How does a binder grip a surface where greasy methionine and leucine side chains sit among aspartates, glutamines and an arginine? Covering nonpolar groups is favorable, but polar groups that lose their water need new partners. That is the problem posed by this target, a protein annotated as Pathogenicity locus, or possibly one domain of it.

The target sequence: MPTTGALRFTAPEREVLLATRGVGPKVVERLEQMGLHTLAALADADARDLLEQGARLSGSSCWKNSPQARAAIQAAIASALAHVDGTR

The starting minibinder, 75 residues long: SEEERRALMAELMRAYWELRRLRRRRARGEGVPLAELKEEARRLREMVREYRRVVPGYEELYREIEEEAERVLAA

Predicted starting complex, target first:
Amino acid sequence: MPTTGALRFTAPEREVLLATRGVGPKVVERLEQMGLHTLAALADADARDLLEQGARLSGSSCWKNSPQARAAIQAAIASALAHVDGTR
Amino acid sequence: SEEERRALMAELMRAYWELRRLRRRRARGEGVPLAELKEEARRLREMVREYRRVVPGYEELYREIEEEAERVLAA
Repeated sequence: MPTTGALRFTAPEREVLLATRGVGPKVVERLEQMGLHTLAALADADARDLLEQGARLSGSSCWKNSPQARAAIQAAIASALAHVDGTR
Repeated sequence: SEEERRALMAELMRAYWELRRLRRRRARGEGVPLAELKEEARRLREMVREYRRVVPGYEELYREIEEEAERVLAA
């Protein structure tokens, strides 16, 4: 358990994301910094909206326009959705 | 501090995503009461106004979030 104040995926949730092709630790950290720190929240996120607000939070549109970042975000959302559906 | 700033912004964004989630669920016909959606929008609007004073430098983000909350409140 972290000593807290930070919004973080649980260890099982992090494992789901890291097992996703194209999703590494930097993507996971970025999602946490954006307040999307549970698979349930991520599963219901819109990829375009996520990329747009991420760009505004970072002050750069480069990430928003990156095909690699877009693909990683789409894959993360898909994995989160599959996990949430599978654990019900 | 930079750590505190990041934590505040993550909390603001969490609240934004919750409003967006409720809006999408309501649009899908999932029975989200308009009053509940508006209450969440008011909470988000208050957060953005407070955070704008404390954490400068995200004006475009704050504008977008406040506009989203206002669209809900105008419905």

All structures and outcomes here are computed, not measured. Each mutant changes the binder and is compared with the parent, the best design so far.

Q: What comes of changing glutamate 11 to aspartate, tyrosine 16 to isoleucine and arginine 20 to valine, all in helix 1?

A: Predicted affinity is lower. Tyr16 loses its hydrogen bonds to target Asp49 and Gln53, and Arg20 its salt bridge to target Asp49, bonds that nonpolar side chains cannot replace. The shorter Asp11 lets go of target Leu7.

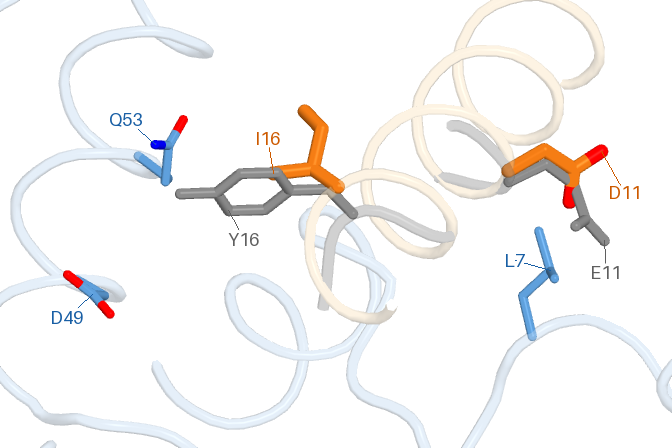
Tyrosine 16 to isoleucine and glutamate 11 to aspartate, with old side chains gray, new ones orange, and target Leu7, Asp49 and Gln53 blue. Throughout, dashed lines are the polar contacts of just the one model drawn; the text counts only contacts that most of the models share.

Q: What about tryptophan 17 to asparagine, arginine 21 to tyrosine and arginine 25 to lysine?

A: This ranks far lower, with no reliable model of the complex. The parent's Trp17 lies against target Leu36, Asp49, Leu50 and Gln53, a patch that small, polar asparagine probably cannot cover.

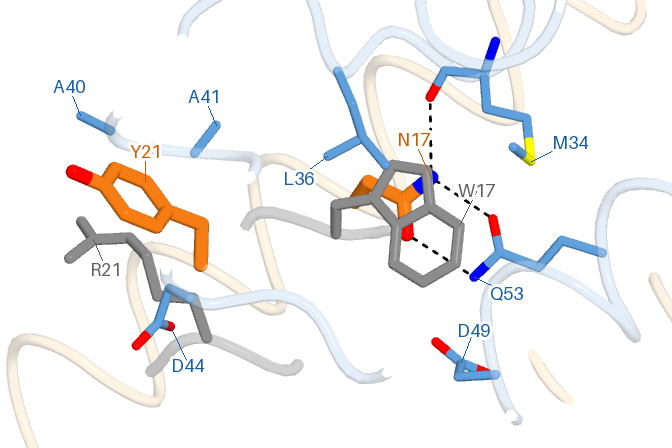
Tryptophan 17 to asparagine and arginine 21 to tyrosine, near target Met34, Leu36 and Asp44.

Q: How do tyrosine 16 to alanine and glutamate 60 to glutamine fare?

A: The mutant ranks lower. Ala16 falls short of target Asp49 and Gln53, while neutral Gln60, in helix 3, gives up the salt bridge to target Arg56. Either loss could matter.

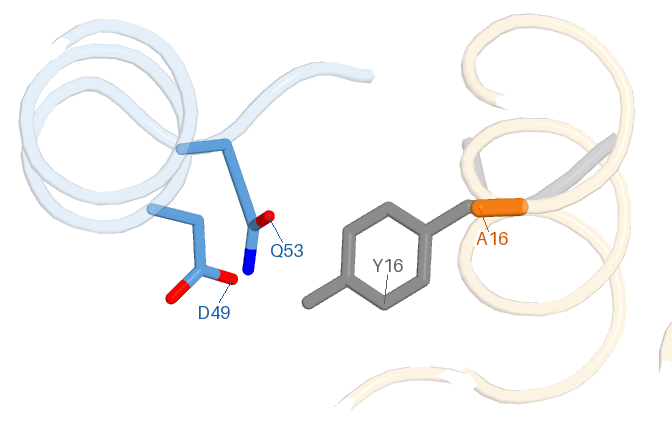
Tyrosine 16 to alanine, beside target Asp49 and Gln53.

Q: What follows from glutamate 11 to alanine, tryptophan 17 to phenylalanine and tyrosine 58 to histidine?

A: Predicted affinity is higher, and this becomes the parent. Phe17 trades tryptophan's hydrogen bond to the target's Met34 backbone for packing against that residue, and still covers the rest of the patch. In a binder loop, His58 adds a hydrogen bond to the target's Leu57 backbone. These gains may outweigh Ala11 leaving target Leu7.

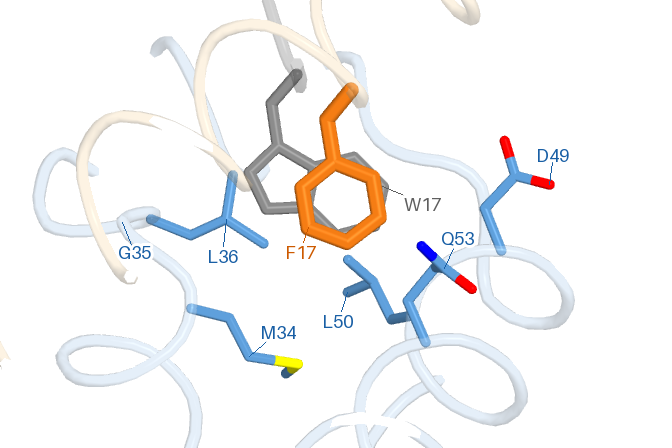
Tryptophan 17 to phenylalanine, among target Met34, Leu36 and Leu50.

Q: And arginine 21 to alanine with leucine 61 to valine?

A: The pair ranks higher and is carried forward. Ala21 drops a salt bridge to target Asp44, but the binder's Arg25, a helical turn along, takes it over. The smaller Val61 still meets target Arg56 and Leu57, and binder Glu64 gains a salt bridge to that arginine.

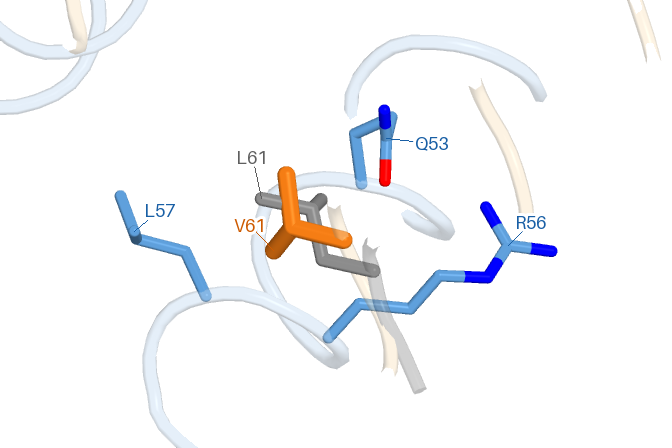
Leucine 61 to valine, beside target Arg56 and Leu57.

Q: What happens with alanine 7 to arginine, phenylalanine 17 to glutamine and valine 61 to tyrosine?

A: Predicted affinity is far lower. Gln17 and Tyr61 both hydrogen-bond to target Gln53, but packing against target Met34 and Leu57, respectively, disappears. New polar bonds seem a poor exchange for that nonpolar contact.

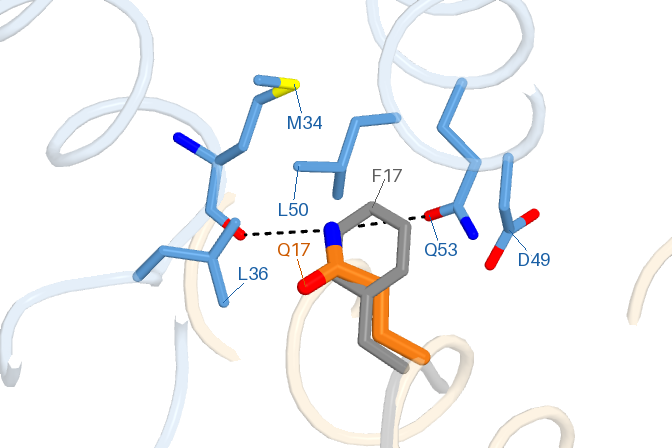
Phenylalanine 17 to glutamine, among target Met34, Leu36 and Gln53.

Q: How about tyrosine 16 to phenylalanine with valine 48 to alanine?

A: The ranking is essentially unchanged, so the parent stays. Either ring rests on target Gln53, suggesting that the hydroxyl is dispensable here. Binder position 48, in helix 2, makes no lasting target contact either way.

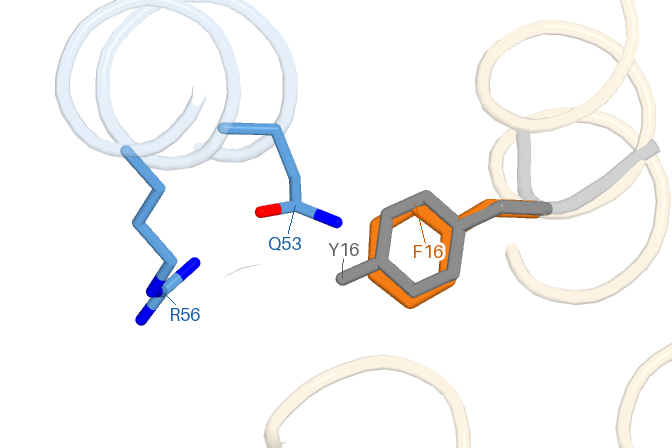
Tyrosine 16 to phenylalanine, near target Gln53 and Arg56.

Q: What do alanine 7 to tyrosine, glutamate 60 to tryptophan and valine 61 to glutamate do?

A: They lower predicted affinity. Tyr7 reaches target Pro2 and Leu7, but Trp60 only grazes target Arg56. Glu61 makes a backbone hydrogen bond with that arginine in place of packing against it and target Leu57, so helix 3 probably fits less snugly.

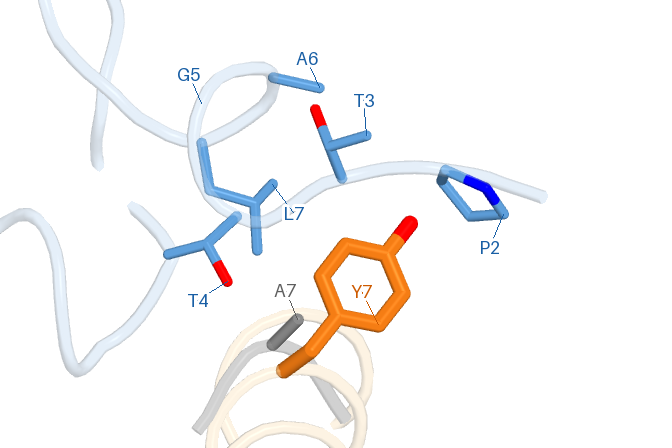
Alanine 7 to tyrosine, alongside target Pro2 through Leu7.

Q: Where do methionine 13 to phenylalanine, phenylalanine 17 to glutamine and alanine 21 to arginine rank?

A: Lower than the parent. Phe13 keeps methionine's partners, and Arg21 takes target Asp44 back from binder Arg25. The likeliest cost is Gln17, which forms hydrogen bonds but no longer packs into the target's nonpolar patch.

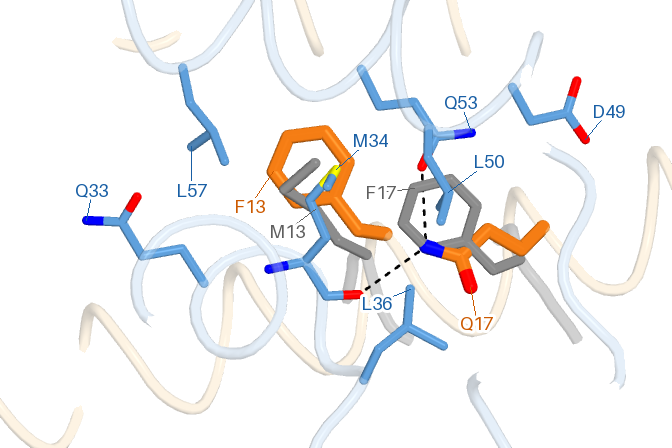
Phenylalanine 17 to glutamine and methionine 13 to phenylalanine, near target Met34, Gln53 and Leu57.

Q: What about alanine 7 to threonine with methionine 13 to isoleucine?

A: Predicted affinity is much lower. Ile13 keeps target Met34 and Leu57 but loses Gln53, while Thr7 gains target Pro2 and Leu7. These modest shifts do not explain so large a drop.

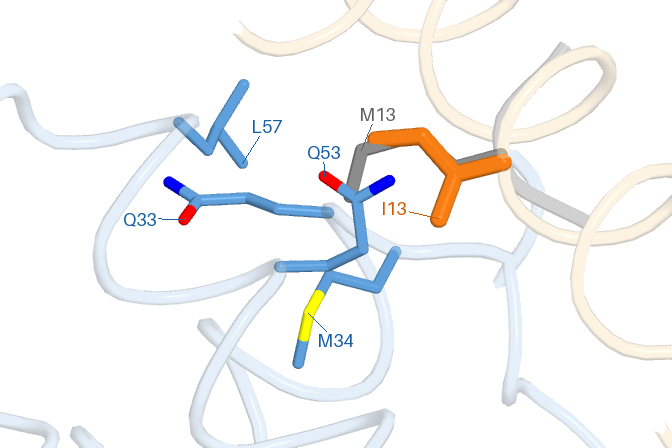
Methionine 13 to isoleucine, among target Met34, Gln53 and Leu57.

Q: How do arginine 20 to isoleucine, valine 61 to alanine and glutamate 64 to arginine fare?

A: They rank far lower, and the binder cannot be placed with confidence. The changes remove salt-bridge partners for target Asp49 and Arg56, and Arg64 may repel the latter.

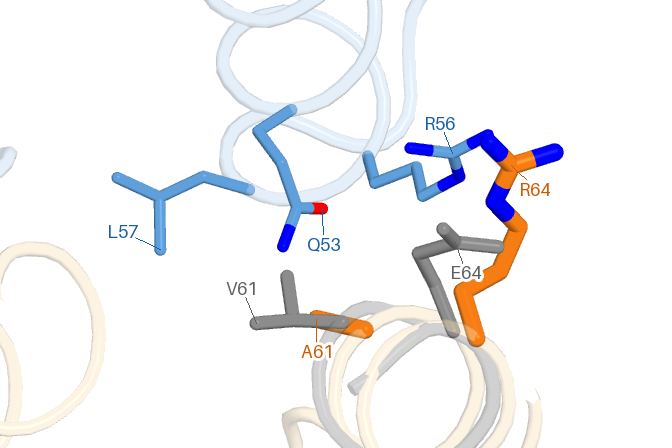
Valine 61 to alanine and glutamate 64 to arginine, overlaid on the parent's pose near target Arg56 and Leu57.

Q: What comes of methionine 13 to valine, tyrosine 16 to phenylalanine and glutamate 64 to serine?

A: This mutant ranks higher and becomes the parent. Val13 releases target Leu57 but holds Met34 and, unlike isoleucine, Gln53. Ser64 swaps a salt bridge with target Arg56 for a hydrogen bond to target Gln53, where Phe16 also rests. Phe16 looked neutral earlier, so the gain probably involves the other changes.

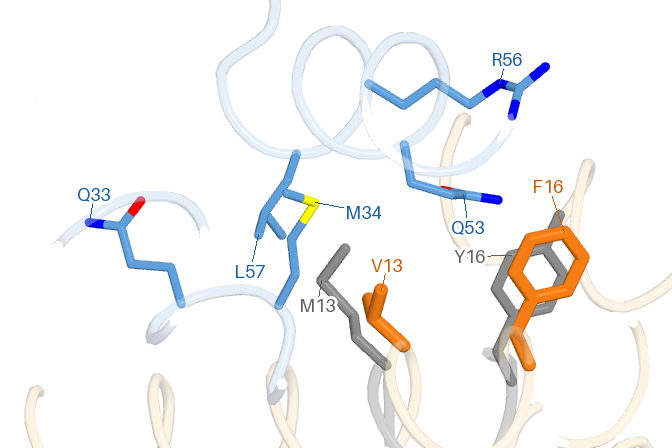
Methionine 13 to valine and tyrosine 16 to phenylalanine, near target Met34 and Gln53.

Q: And phenylalanine 16 to arginine with alanine 21 to arginine?

A: Predicted affinity is far lower. Arg16 hydrogen-bonds to target Gln53 but brings its positive charge close to target Arg56, a likely penalty. Arg21 pairs with target Asp44, while binder Arg24 loses its hydrogen bond to that residue's backbone.

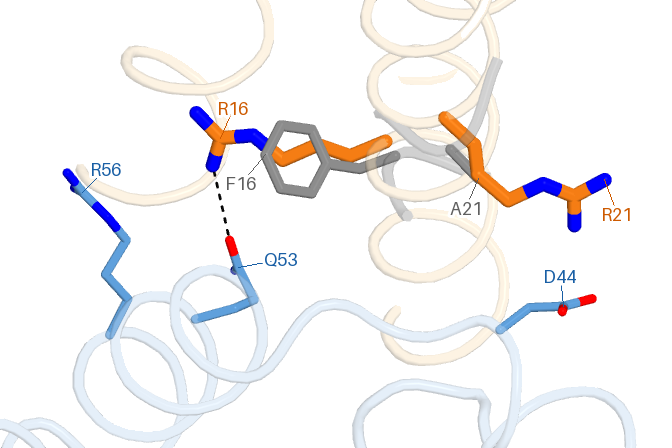
Phenylalanine 16 to arginine and alanine 21 to arginine, with target Asp44, Gln53 and Arg56.

Q: What happens with alanine 10 to phenylalanine, arginine 20 to lysine and arginine 25 to valine?

A: The mutant ranks far lower, with no dependable bound structure. Ala10 sits just off target residues Glu32 to Gly35, where a ring may not fit. Valine cannot form Arg25's salt bridge to target Asp44, and lysine keeps Arg20's charge but not its shape.

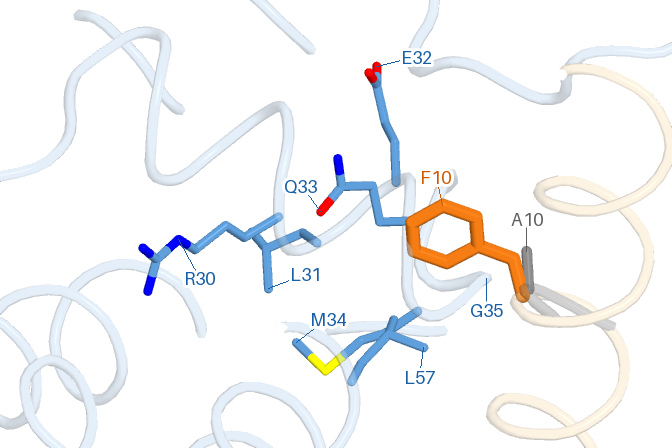
Alanine 10 to phenylalanine, overlaid on the parent's pose beside target Glu32 through Gly35.

Q: How about alanine 10 to isoleucine with arginine 20 to methionine?

A: Predicted affinity is again far lower, and the binder's placement is uncertain. Methionine is long but offers target Asp49 no charge, and Ile10 may crowd the interface.

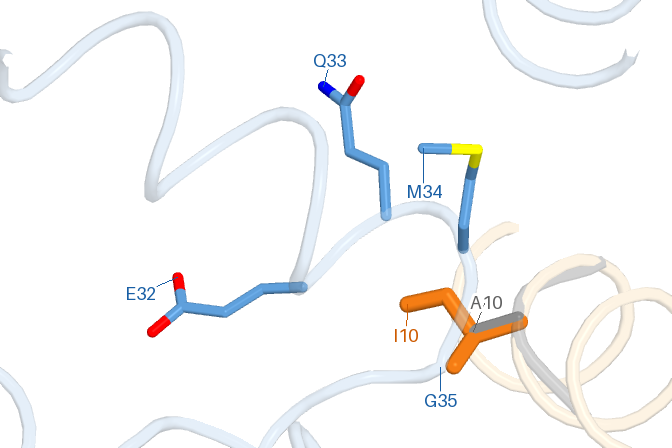
Alanine 10 to isoleucine, overlaid on the parent's pose beside target Glu32 through Gly35.

Q: What follows from phenylalanine 16 to tyrosine, valine 61 to leucine and serine 64 to glutamate?

A: A far lower ranking, with no trustworthy complex. Ser64's hydrogen bond to target Gln53 goes, but all three replacements were present in the starting design, so contacts hardly explain the collapse. Their effect may depend on the changes made since.

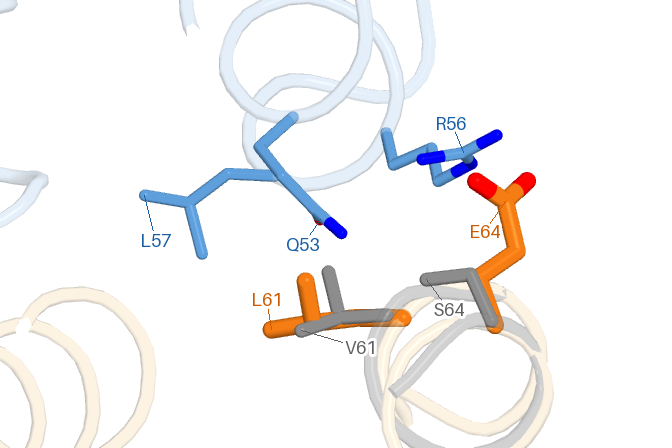
Valine 61 to leucine and serine 64 to glutamate, overlaid on the parent's pose near target Gln53, Arg56 and Leu57.

Q: What do arginine 6 to leucine, phenylalanine 17 to glutamine and serine 64 to glutamate do?

A: They leave predicted affinity far lower and the binding geometry unresolved. Arg6 only brushes target Gln33 in the parent, so losing Phe17's packing and Ser64's hydrogen bond is the likelier cause.

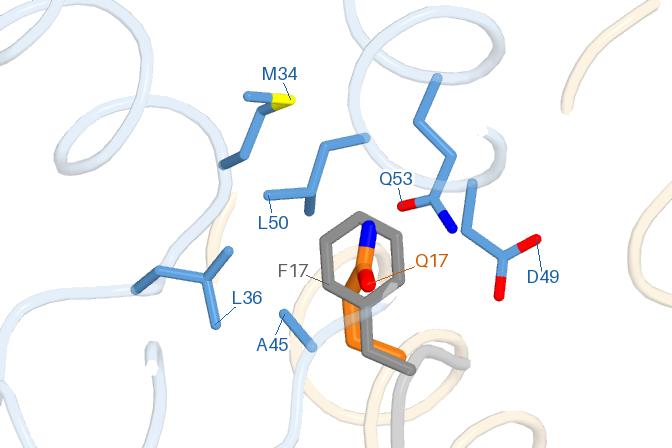
Phenylalanine 17 to glutamine, with target Met34, Leu36 and Leu50.

Q: Where do alanine 10 to threonine, phenylalanine 16 to glycine and arginine 20 to valine rank?

A: Far lower, without a convincing docked model. The ring against target Gln53 and the charge facing target Asp49 both vanish, and flexible glycine may also weaken helix 1.

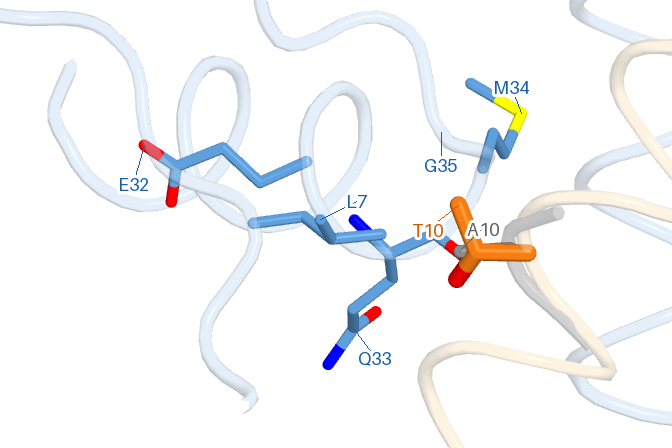
Alanine 10 to threonine, near target Leu7 and Glu32 through Gly35.

Q: What about glutamate 3 to phenylalanine, arginine 20 to alanine and serine 64 to glutamate?

A: Predicted affinity is much lower, and no reliable complex emerges. Glu3 merely skims target Thr4 in the parent, so the probable costs are Arg20's bridge to target Asp49 and Ser64's bond to target Gln53.

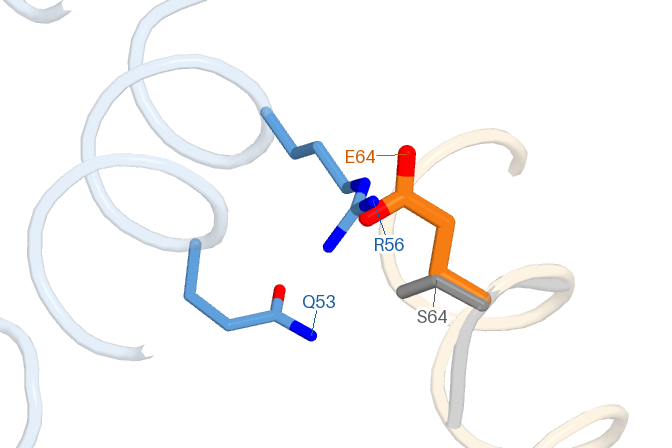
Serine 64 to glutamate, overlaid on the parent's pose near target Gln53 and Arg56.

The best design is the last parent, which carries Ala11, Val13, Phe16, Phe17, Ala21, His58, Val61 and Ser64. It ranks far higher than the start, with a confidently predicted interface.

Its sequence: SEEERRALMAALVRAFFELRALRRRRARGEGVPLAELKEEARRLREMVREYRRVVPGHEEVYRSIEEEAERVLAA

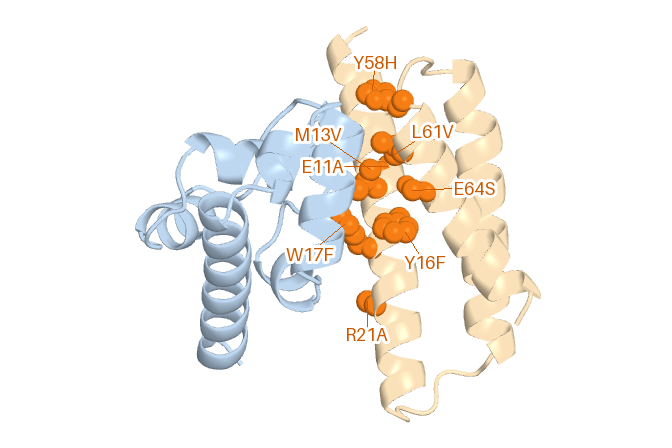
The final complex, with the target pale blue, the binder pale orange and side chains that differ from the start as orange spheres.

The predictions favor a nonpolar center on binder helix 1, with Phe17 covering target Met34, Leu36 and Leu50, and Val13 and Phe16 against target Gln53. Further along, arginines meet the acidic edge: Arg20 and Arg24 pair with target Asp49, and Arg25 with target Asp44. On helix 3, they favor Glu60 and compact Val61 against target Arg56, the valine also reaching target Leu57, and small, polar Ser64 bonding to target Gln53.

Because changes came in groups, the warnings are inferences. The predictions argue against a polar amide at binder position 17, replacing Arg20, enlarging Ala10, removing the ring at position 16, and putting positive charge near target Arg56.